# Mutating a minibinder against a halobacterial acetyltransferase

Target, an acetyltransferase from Halobacteria: MTDSKPYDEERIILVAVEDGEFAGFVYAKREQTVPTFQRSYDLHVIEVYVREASRQQGVASELLAAVESREKARECEWASVVVHVDNHTAQSLYEDHGFDVKRKFFAKRLE

Starting binder: SSDFSVISMPEYLQLIVKNLKIKDKGEVYKLFLELLGKYVVDANGNEVPLSEEVKELFKELTDKYFQ

A model of the two together, with the target as the first chain:
């Protein structure tokens, strides 16, 4: 059992506010890389949500840009995200932000 | 003219607490979950559950920054 990491040090959550109202958020988690490769940290983008009324107005892109510009994220060498294969809007968002497909995750239901 | 900003979650919590004059940490947590649930829906209008990690983070931030 390990001590929990301070949320301010490893976790970044930012909120987009439009005309004083909630428009969306991004949650990213800084995680130490495999030590044998001498990398310091990776930035794992966990969730990006944009409320329906604010979609297709660049809010998700602004949230990504903001989280990547945080000092905690600047210490990371890599950023990563997991996107469902059917979520083409999110795939396009991340491709536009310089993400490339690096791995495929294969799963099947057991009966 | 629209006004747009991206702020940290602690800054957003302080804005809510100040504007609504909330005095109880439990009410801040409940209000935030209610607000997100109101606005986070899929393309069919169904509520999308927040991840447990985000709920935990919000609770920790509320406990830390609510005064």
């Amino acid at each position: 059992m390990t001590d929990s990491k301070p949320y301010d040090e490893e976790r970044i959550i930012l909120v987009a506010v439009e005309d004083g109202e909630f428009a969306g958020f991004v949650y990213a988690k800084r995680e130490q890389t495999v030590p044998t490769f001498q990398r310091s940290y990776d930035l794992h983008v966990i969730e990006v949500y944009v409320r329906e009324a604010s979609r297709q107005q660049g809010v998700a892109s602004e949230l990504l840009a903001a989280v990547e510009s945080r000092e905690k994220a600047r210490e990371c060498e890599w950023a990563s995200v997991v996107v469902h294969v059917d979520n083409h809007t999110a795939q396009s968002l991340y491709e536009d932000h310089g993400f490339d497909v690096k791995r495929k995750f294969f799963a099947k239901r057991l009966e | 003219s629209s006004d747009f900003s991206v702020i940290s979650m602690p800054e957003y919590l302080q804005l809510i607490v100040k504007n609504l004059k909330i005095k109880d940490k439990g009410e801040v947590y409940k209000l935030f979950l209610e607000l997100l649930g109101k606005y986070v829906v899929d393309a069919n209008g169904n509520e999308v559950p927040l991840s447990e990690e985000v709920k935990e983070l919000f609770k920790e931030l509320t406990d830390k920054y609510f005064q």

Every structure here, and every gain, loss or tie in binding, is a computational estimate rather than a measurement.

## I7V, E53I, L57D

Q: Would I regret ordering I7V, E53I and L57D over the starting baseline?

A: Probably; predicted binding gets worse, so the baseline stands. Originally, binder strand residue Ile7 pairs backbones with target Val15 and touches Val17. In the binder's third helix, Glu53 rests on target Tyr27, and Leu57 on Arg11, Ile13 and Tyr27. The mutant cannot be placed reliably. Putting a charge against that largely nonpolar patch may be costly, though Asp57 is not tested alone.

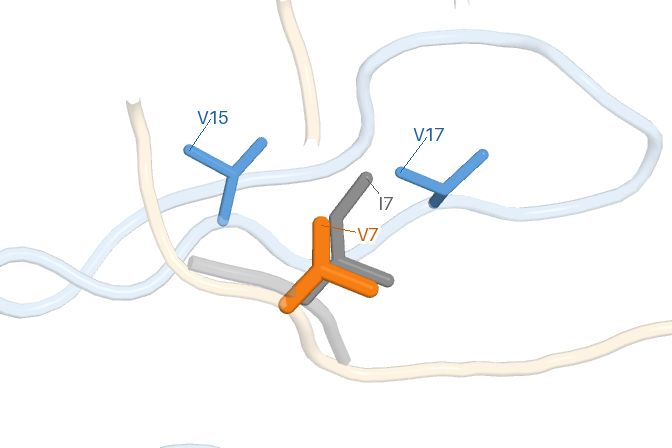
I7V near target Val15 and Val17, with the old side chain gray, the new one orange and target residues blue. These views use one predicted model apiece and draw its polar contacts as dashes; the text goes by what most predictions agree on, which may be fewer bonds.

## F4R, V40G, L57V

Q: True or false: F4R, V40G and L57V would boost affinity.

A: True; predicted affinity rises sharply, and this becomes the baseline. Binder strand residue Phe4 lies against target Ala16, Glu18, Val59 and Glu62. Arg4 forms salt bridges with both glutamates, still touches Val59 and hydrogen-bonds to the Gln57 backbone. In the binder's loop, Gly40 gives up target Tyr49, while binder Val57 keeps leucine's partners. Charge pairing is a plausible explanation, but the three mutations share the credit.

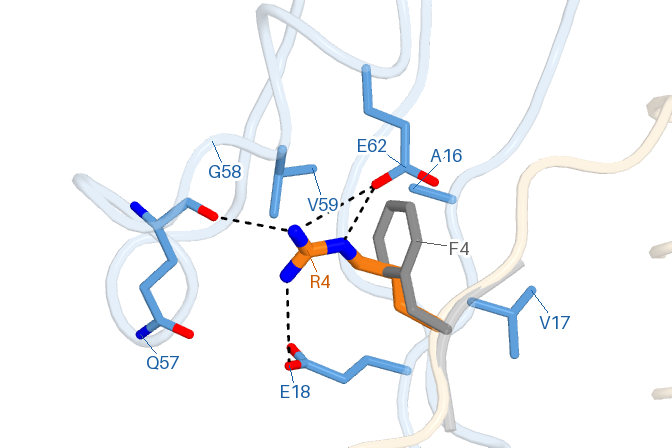
F4R beside target Glu18, Gln57, Val59 and Glu62.

## V57P

Q: Does the V57P mutant hold onto the target as well as the baseline?

A: No, it is predicted to hold far less well and is dropped. Binder Val57 sits against target Arg11, Ile13 and Tyr27; with proline, no dependable complex emerges. Proline lacks the backbone NH that a helix needs, so it probably distorts the third helix where it meets the target.

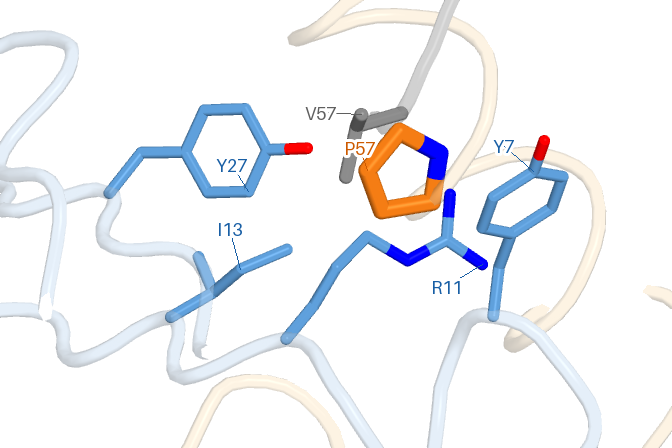
V57P near target Arg11, Ile13 and Tyr27.

## L61S

Q: Tell me whether L61S gains or loses affinity.

A: It gains predicted affinity and becomes the baseline. In the binder's third helix, Leu61 touches target Ile13, whereas Ser61 has no lasting partner. Binder Leu50 and Val54 regain target Phe25 and Tyr27 respectively, while their contacts elsewhere are not all favorable changes: Val54 leaves target Glu47, and binder Leu36 leaves Tyr49. The smaller side chain may let the helix settle differently, but the contacts give no clear explanation.

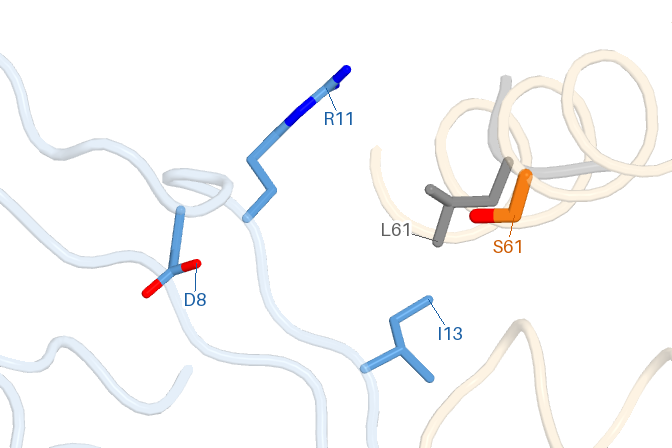
L61S near target Asp8, Arg11 and Ile13.

## Y12F, L36M, D42N

Q: Explain what Y12F, L36M and D42N do to binding.

A: They impair predicted binding and are discarded. In the binder's first helix, Phe12 keeps tyrosine's contacts with target Val15, Val17 and Phe22. In the second, Met36 reaches target Phe22, Phe25 and Tyr49, where leucine has no stable contact. Binder loop residue Asn42 newly grazes target Tyr49 and Arg55. These added contacts do not account for the loss.

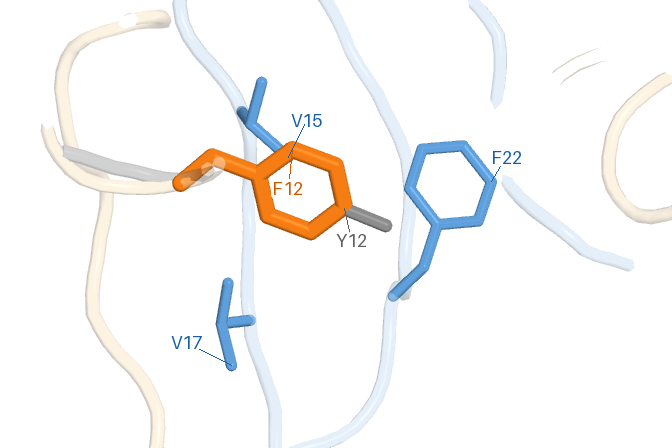
Y12F against target Val15, Val17 and Phe22.

## V6T, V57Q, F58A

Q: Are V6T, V57Q and F58A something I'd regret ordering?

A: Probably; predicted binding gets much worse, and the baseline stays. Binder Val6 nestles among target Leu14, Ala16, Glu62, Leu63 and Ala66. Binder Val57 covers target Arg11, Ile13 and Tyr27, and its neighbor Phe58 covers Ile13 and Phe25. The mutant has no trustworthy placement. Two nonpolar side chains turn polar and another loses its ring, which likely weakens both strand and helix packing.

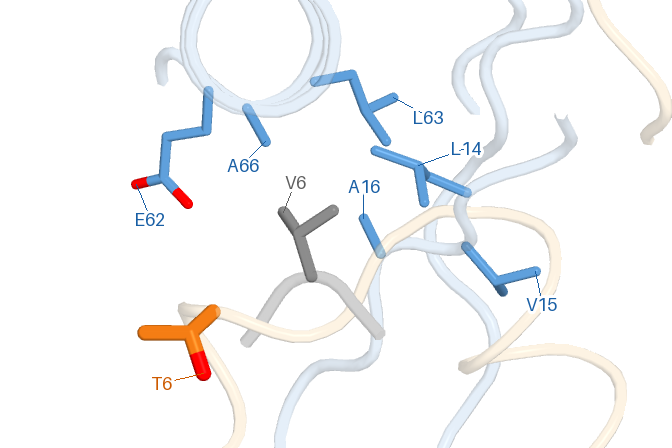
V6T near target Leu14, Ala16, Leu63 and Ala66, with the mutant laid onto the baseline's pose.

## D3K

Q: True or false: D3K would boost affinity.

A: False; predicted affinity stays about level, and Asp3 is kept. This binder loop position hydrogen-bonds with target Asp19 through the backbone, as either aspartate or lysine. Lysine forms no salt bridge, which may be why reversing the charge matters so little.

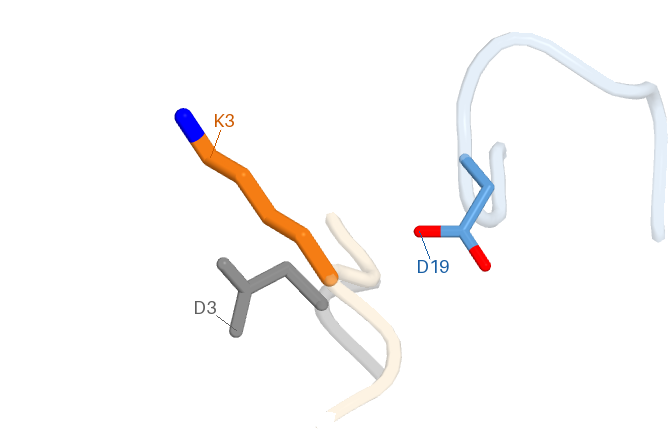
D3K beside target Asp19.

## L50Q, V54L, F58Q

Q: With L50Q, V54L and F58Q, does the binder hold on as well as before?

A: No, its predicted hold is far weaker, so these are left behind. Binder Leu50, Val54 and Phe58 line the third helix, all touching target Phe25; Val54 also meets Tyr27, and Phe58 meets Ile13. No convincing complex is found for the mutant. Two glutamines probably suit this oily face poorly, and leucine may crowd it, but their effects cannot be separated.

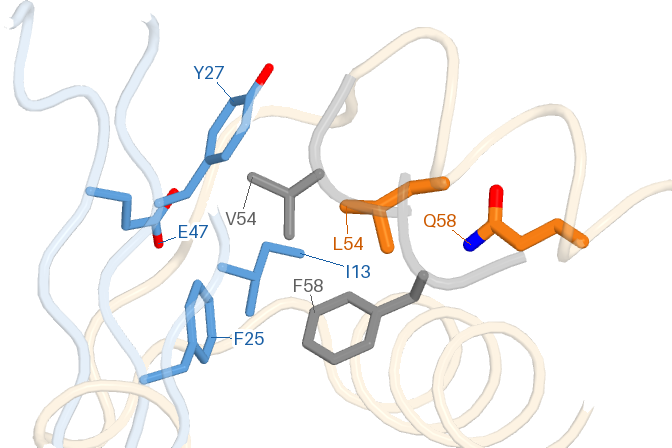
V54L and F58Q near target Ile13, Phe25 and Tyr27, with the mutant laid onto the baseline's pose.

## D42N

Q: Does D42N by itself gain or lose affinity?

A: Neither; predicted affinity is essentially unchanged, and the baseline stands. Neither aspartate nor asparagine at this binder loop position engages the target consistently. The earlier loss with Y12F and L36M therefore probably involves one or both of those mutations.

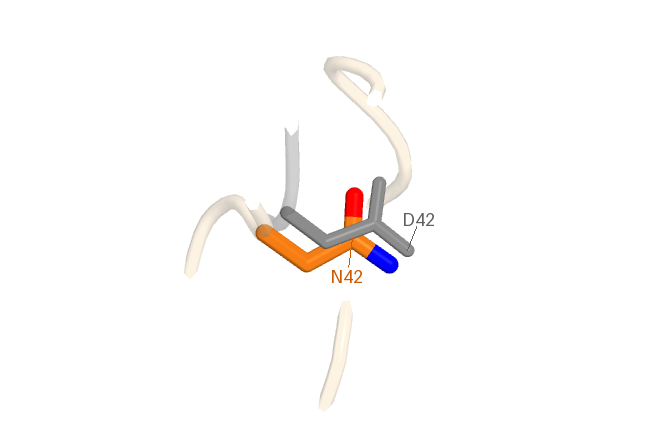
D42N, with no target residue close enough to be drawn.

## F58L

Q: Explain what F58L does to binding.

A: It leaves predicted binding about the same and is not adopted. Binder Leu58 keeps target Ile13 but loses Phe25, while binder Leu36 picks up target Tyr49. A sizeable nonpolar side chain seems sufficient here, with or without a ring. That fits the losses in the combinations containing alanine or glutamine at this position.

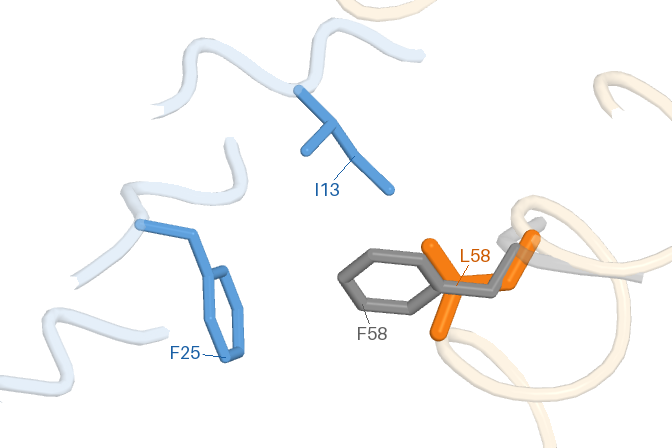
F58L near target Ile13 and Phe25.

## L35V, V41E, V48T

Q: Would I regret ordering L35V, V41E and V48T?

A: No, predicted binding improves, and this becomes the baseline. In the binder's second helix, Val35 keeps leucine's contact with target Phe22. In its loop, Glu41 loses valine's faint contacts with target Tyr49 and Arg55, and position 48 stays off the interface. Binder Leu50 leaves target Phe25, but binder Tyr39 now lies against Phe25 and Glu47, hydrogen-bonding to the latter. The benefit may be indirect, through a better-seated loop, and no single mutation can claim it.

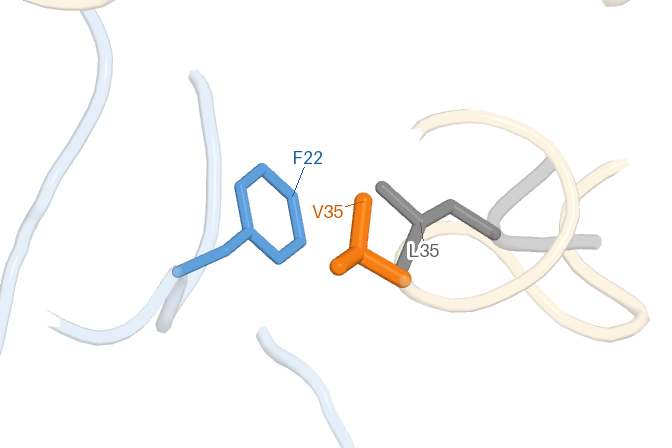
L35V beside target Phe22.

## N19K, L36M, Y39D

Q: True or false: N19K, L36M and Y39D would boost affinity.

A: False; predicted affinity goes down, and the baseline stays. In the binder's first helix, Lys19 adds a salt bridge to target Glu21 and a hydrogen bond to the Gly20 backbone. Binder Met36 touches target Phe22 and Phe25, as leucine does. Binder Asp39 loses tyrosine's hold on target Phe25, Glu47 and Tyr49. The binder also shifts, bringing its Glu60 near the like-charged target Asp8. These costs apparently outweigh the new bonds.

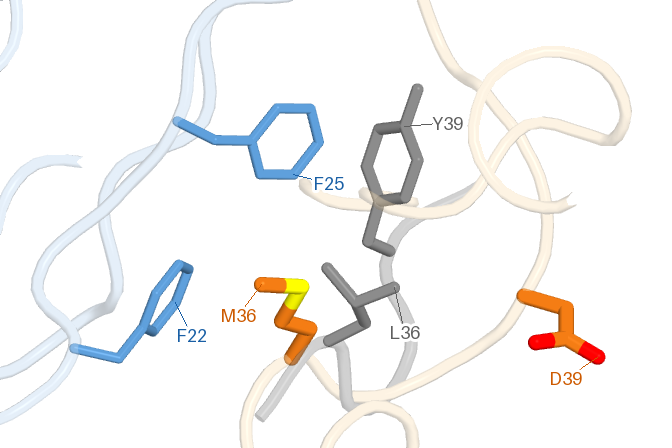
Y39D and L36M near target Phe22 and Phe25, with the old binder laid onto the new pose.

## S5R

Q: Does the S5R mutant still hold on as well?

A: Yes, about as well in the prediction, and Ser5 stays. Serine and arginine at this binder strand position make the same backbone pairing with target Val17. The side chain appears to contribute little.

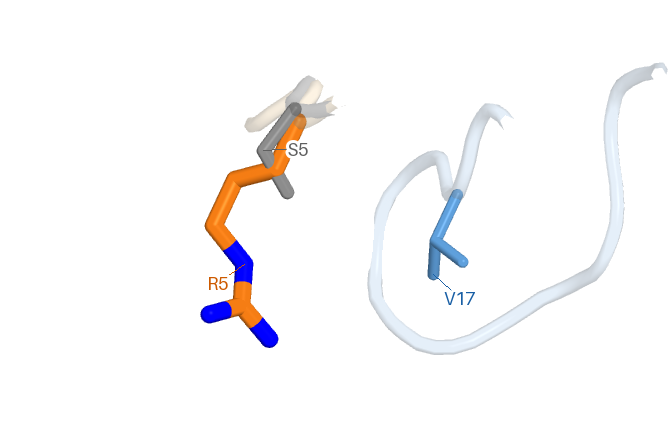
S5R beside target Val17.

## S5R, L36M, A43I

Q: Tell me whether S5R, L36M and A43I together gain or lose affinity.

A: They lose a great deal of predicted affinity and are discarded. Binder Arg5 and Met36 keep the baseline's contacts. In the binder's loop, Ala43 has no regular partner, but Ile43 packs and pairs backbones with target Val48 and hydrogen-bonds to Asn87. Binder Tyr39 loses target Phe25 and Glu47, although binder Leu50 regains Phe25. Isoleucine may draw the loop out of place; a role for methionine cannot be excluded.

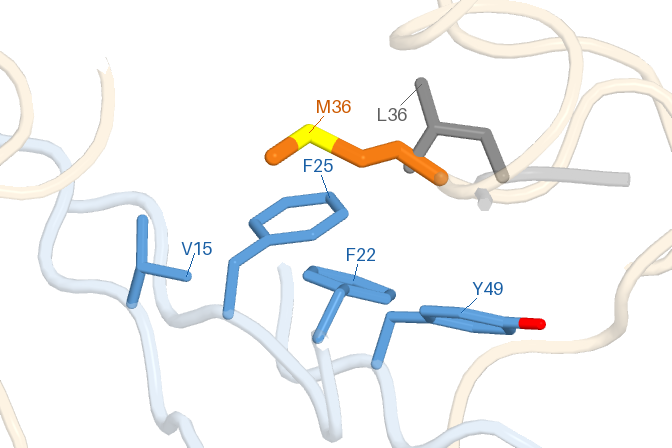
L36M near target Val15, Phe22, Phe25 and Tyr49.

## Y39D

Q: Explain what Y39D alone does to binding.

A: It impairs predicted binding, so Tyr39 stays. Binder Asp39 hydrogen-bonds to target Tyr49 and touches Arg51, and binder Leu50 regains target Phe25. However, tyrosine's packing against target Phe25 and Glu47 is gone, along with its hydrogen bond to Glu47. A short acid presumably cannot replace a ring that both covers nonpolar surface and donates a hydrogen bond.

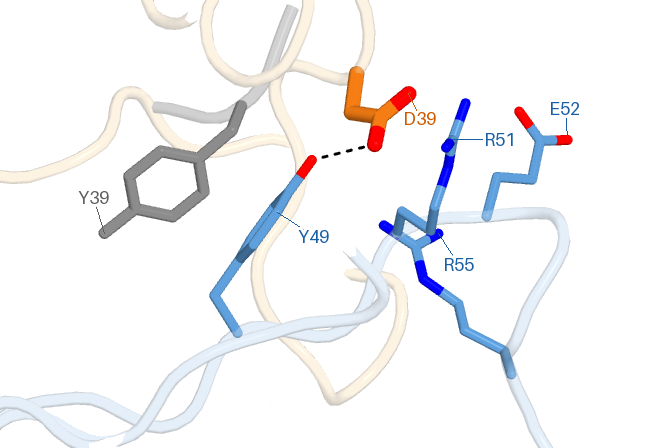
Y39D near target Tyr49, Arg51 and Arg55, with the old binder laid onto the new pose.

## S1N, S8T, A43I

Q: Would I regret ordering S1N, S8T and A43I?

A: Probably; predicted binding gets much worse, and the baseline stands. The binder's first residue remains free, and its Thr8 skims target Ile13, Leu14 and Arg70 just as serine does. Binder Ile43 now meets target Thr89 and Ala90, and binder Tyr39 again loses target Phe25 and Glu47. Two large losses with the same disruption implicate A43I, though it is never isolated.

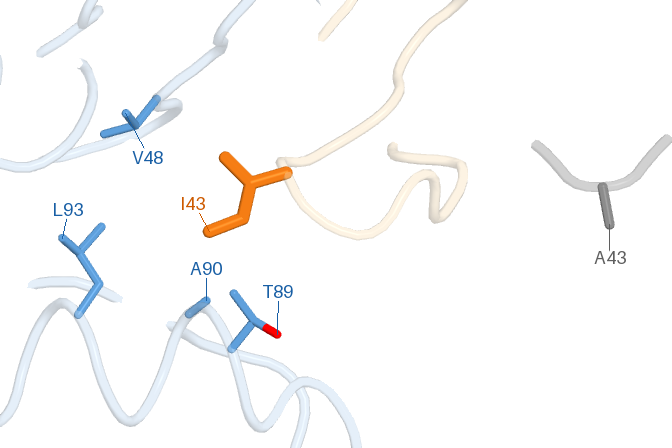
A43I near target Val48, Thr89 and Ala90, with the old binder laid onto the new pose.

## S2P, S5R, Y39D

Q: True or false: S2P, S5R and Y39D would boost affinity.

A: False; predicted affinity falls, and these are dropped. Near the binder's tip, Pro2 touches target Glu18 but lacks serine's hydrogen bond to it. Binder Arg5 keeps its pairing with target Val17, while binder Asp39 has no lasting contact. Y39D alone also lowers predicted affinity, so it could explain the result.

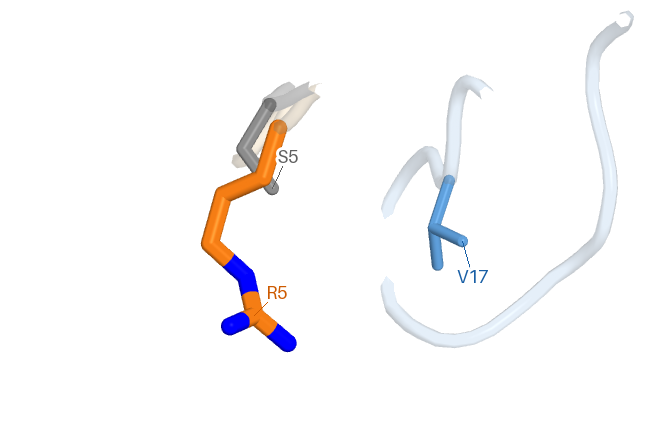
S5R next to target Val17.

## M9L

Q: Does the M9L mutant hold on as well as the baseline?

A: Yes, the predicted hold is about equal, and Met9 is kept. At the start of the binder's first helix, both side chains rest on target Ile13. The leucine mutant adds a backbone hydrogen bond to Ile13, with no evident benefit. Either nonpolar residue seems to serve.

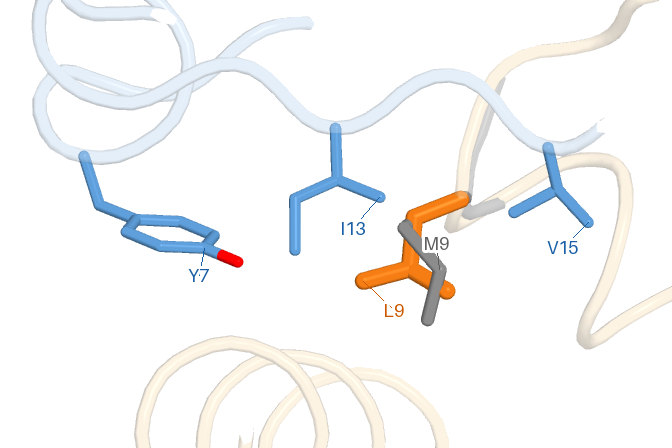
M9L near target Tyr7, Ile13 and Val15.

## What the target wants from a binder

The best design carries F4R, L35V, V40G, V41E, V48T, L57V and L61S. It has a confidently modelled interface and is predicted to bind far better than the starting binder.

Final binder: SSDRSVISMPEYLQLIVKNLKIKDKGEVYKLFLEVLGKYGEDANGNETPLSEEVKEVFKESTDKYFQ

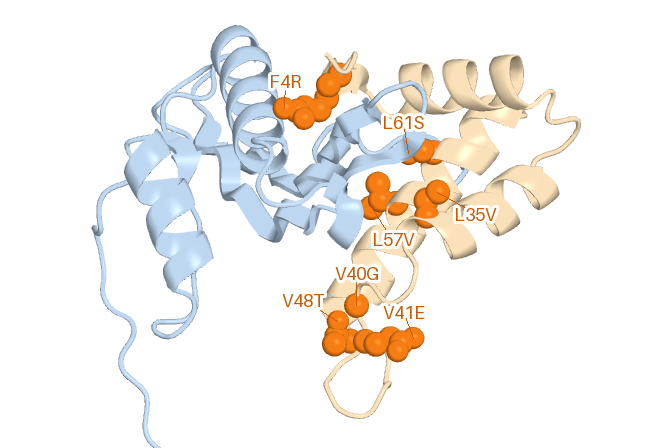
The whole final complex, with the target pale blue, the binder pale orange and the side chains that differ from the start as orange spheres.

The predictions favor a binder strand whose positions 5 and 7 pair backbones with target Val17 and Val15. Nonpolar binder Val6 fits among target Leu14, Ala16, Leu63 and Ala66. Binder Arg4 complements target Glu18 and Glu62, though its benefit is seen only in combination.

They also favor nonpolar cover for the target's strands. Binder Tyr12, Val35 and Leu36 gather on target Phe22, while binder Leu50, Val54, Val57 and Phe58 span target Ile13, Phe25 and Tyr27. At the edges, binder Glu53 and Glu60 pair with target Lys29 and Arg11. Binder position 39 does better with tyrosine, reaching target Phe25, Glu47 and Tyr49, and position 61 with serine than leucine. Binder positions 3, 5, 9, 42 and 58 tolerate the single mutations tried.

The predictions argue against Pro57 and Asp39 in the binder. With less certainty, since these appear only in combinations, they also disfavor Ile43, Met36, and polar residues at positions 6, 50, 57 and 58.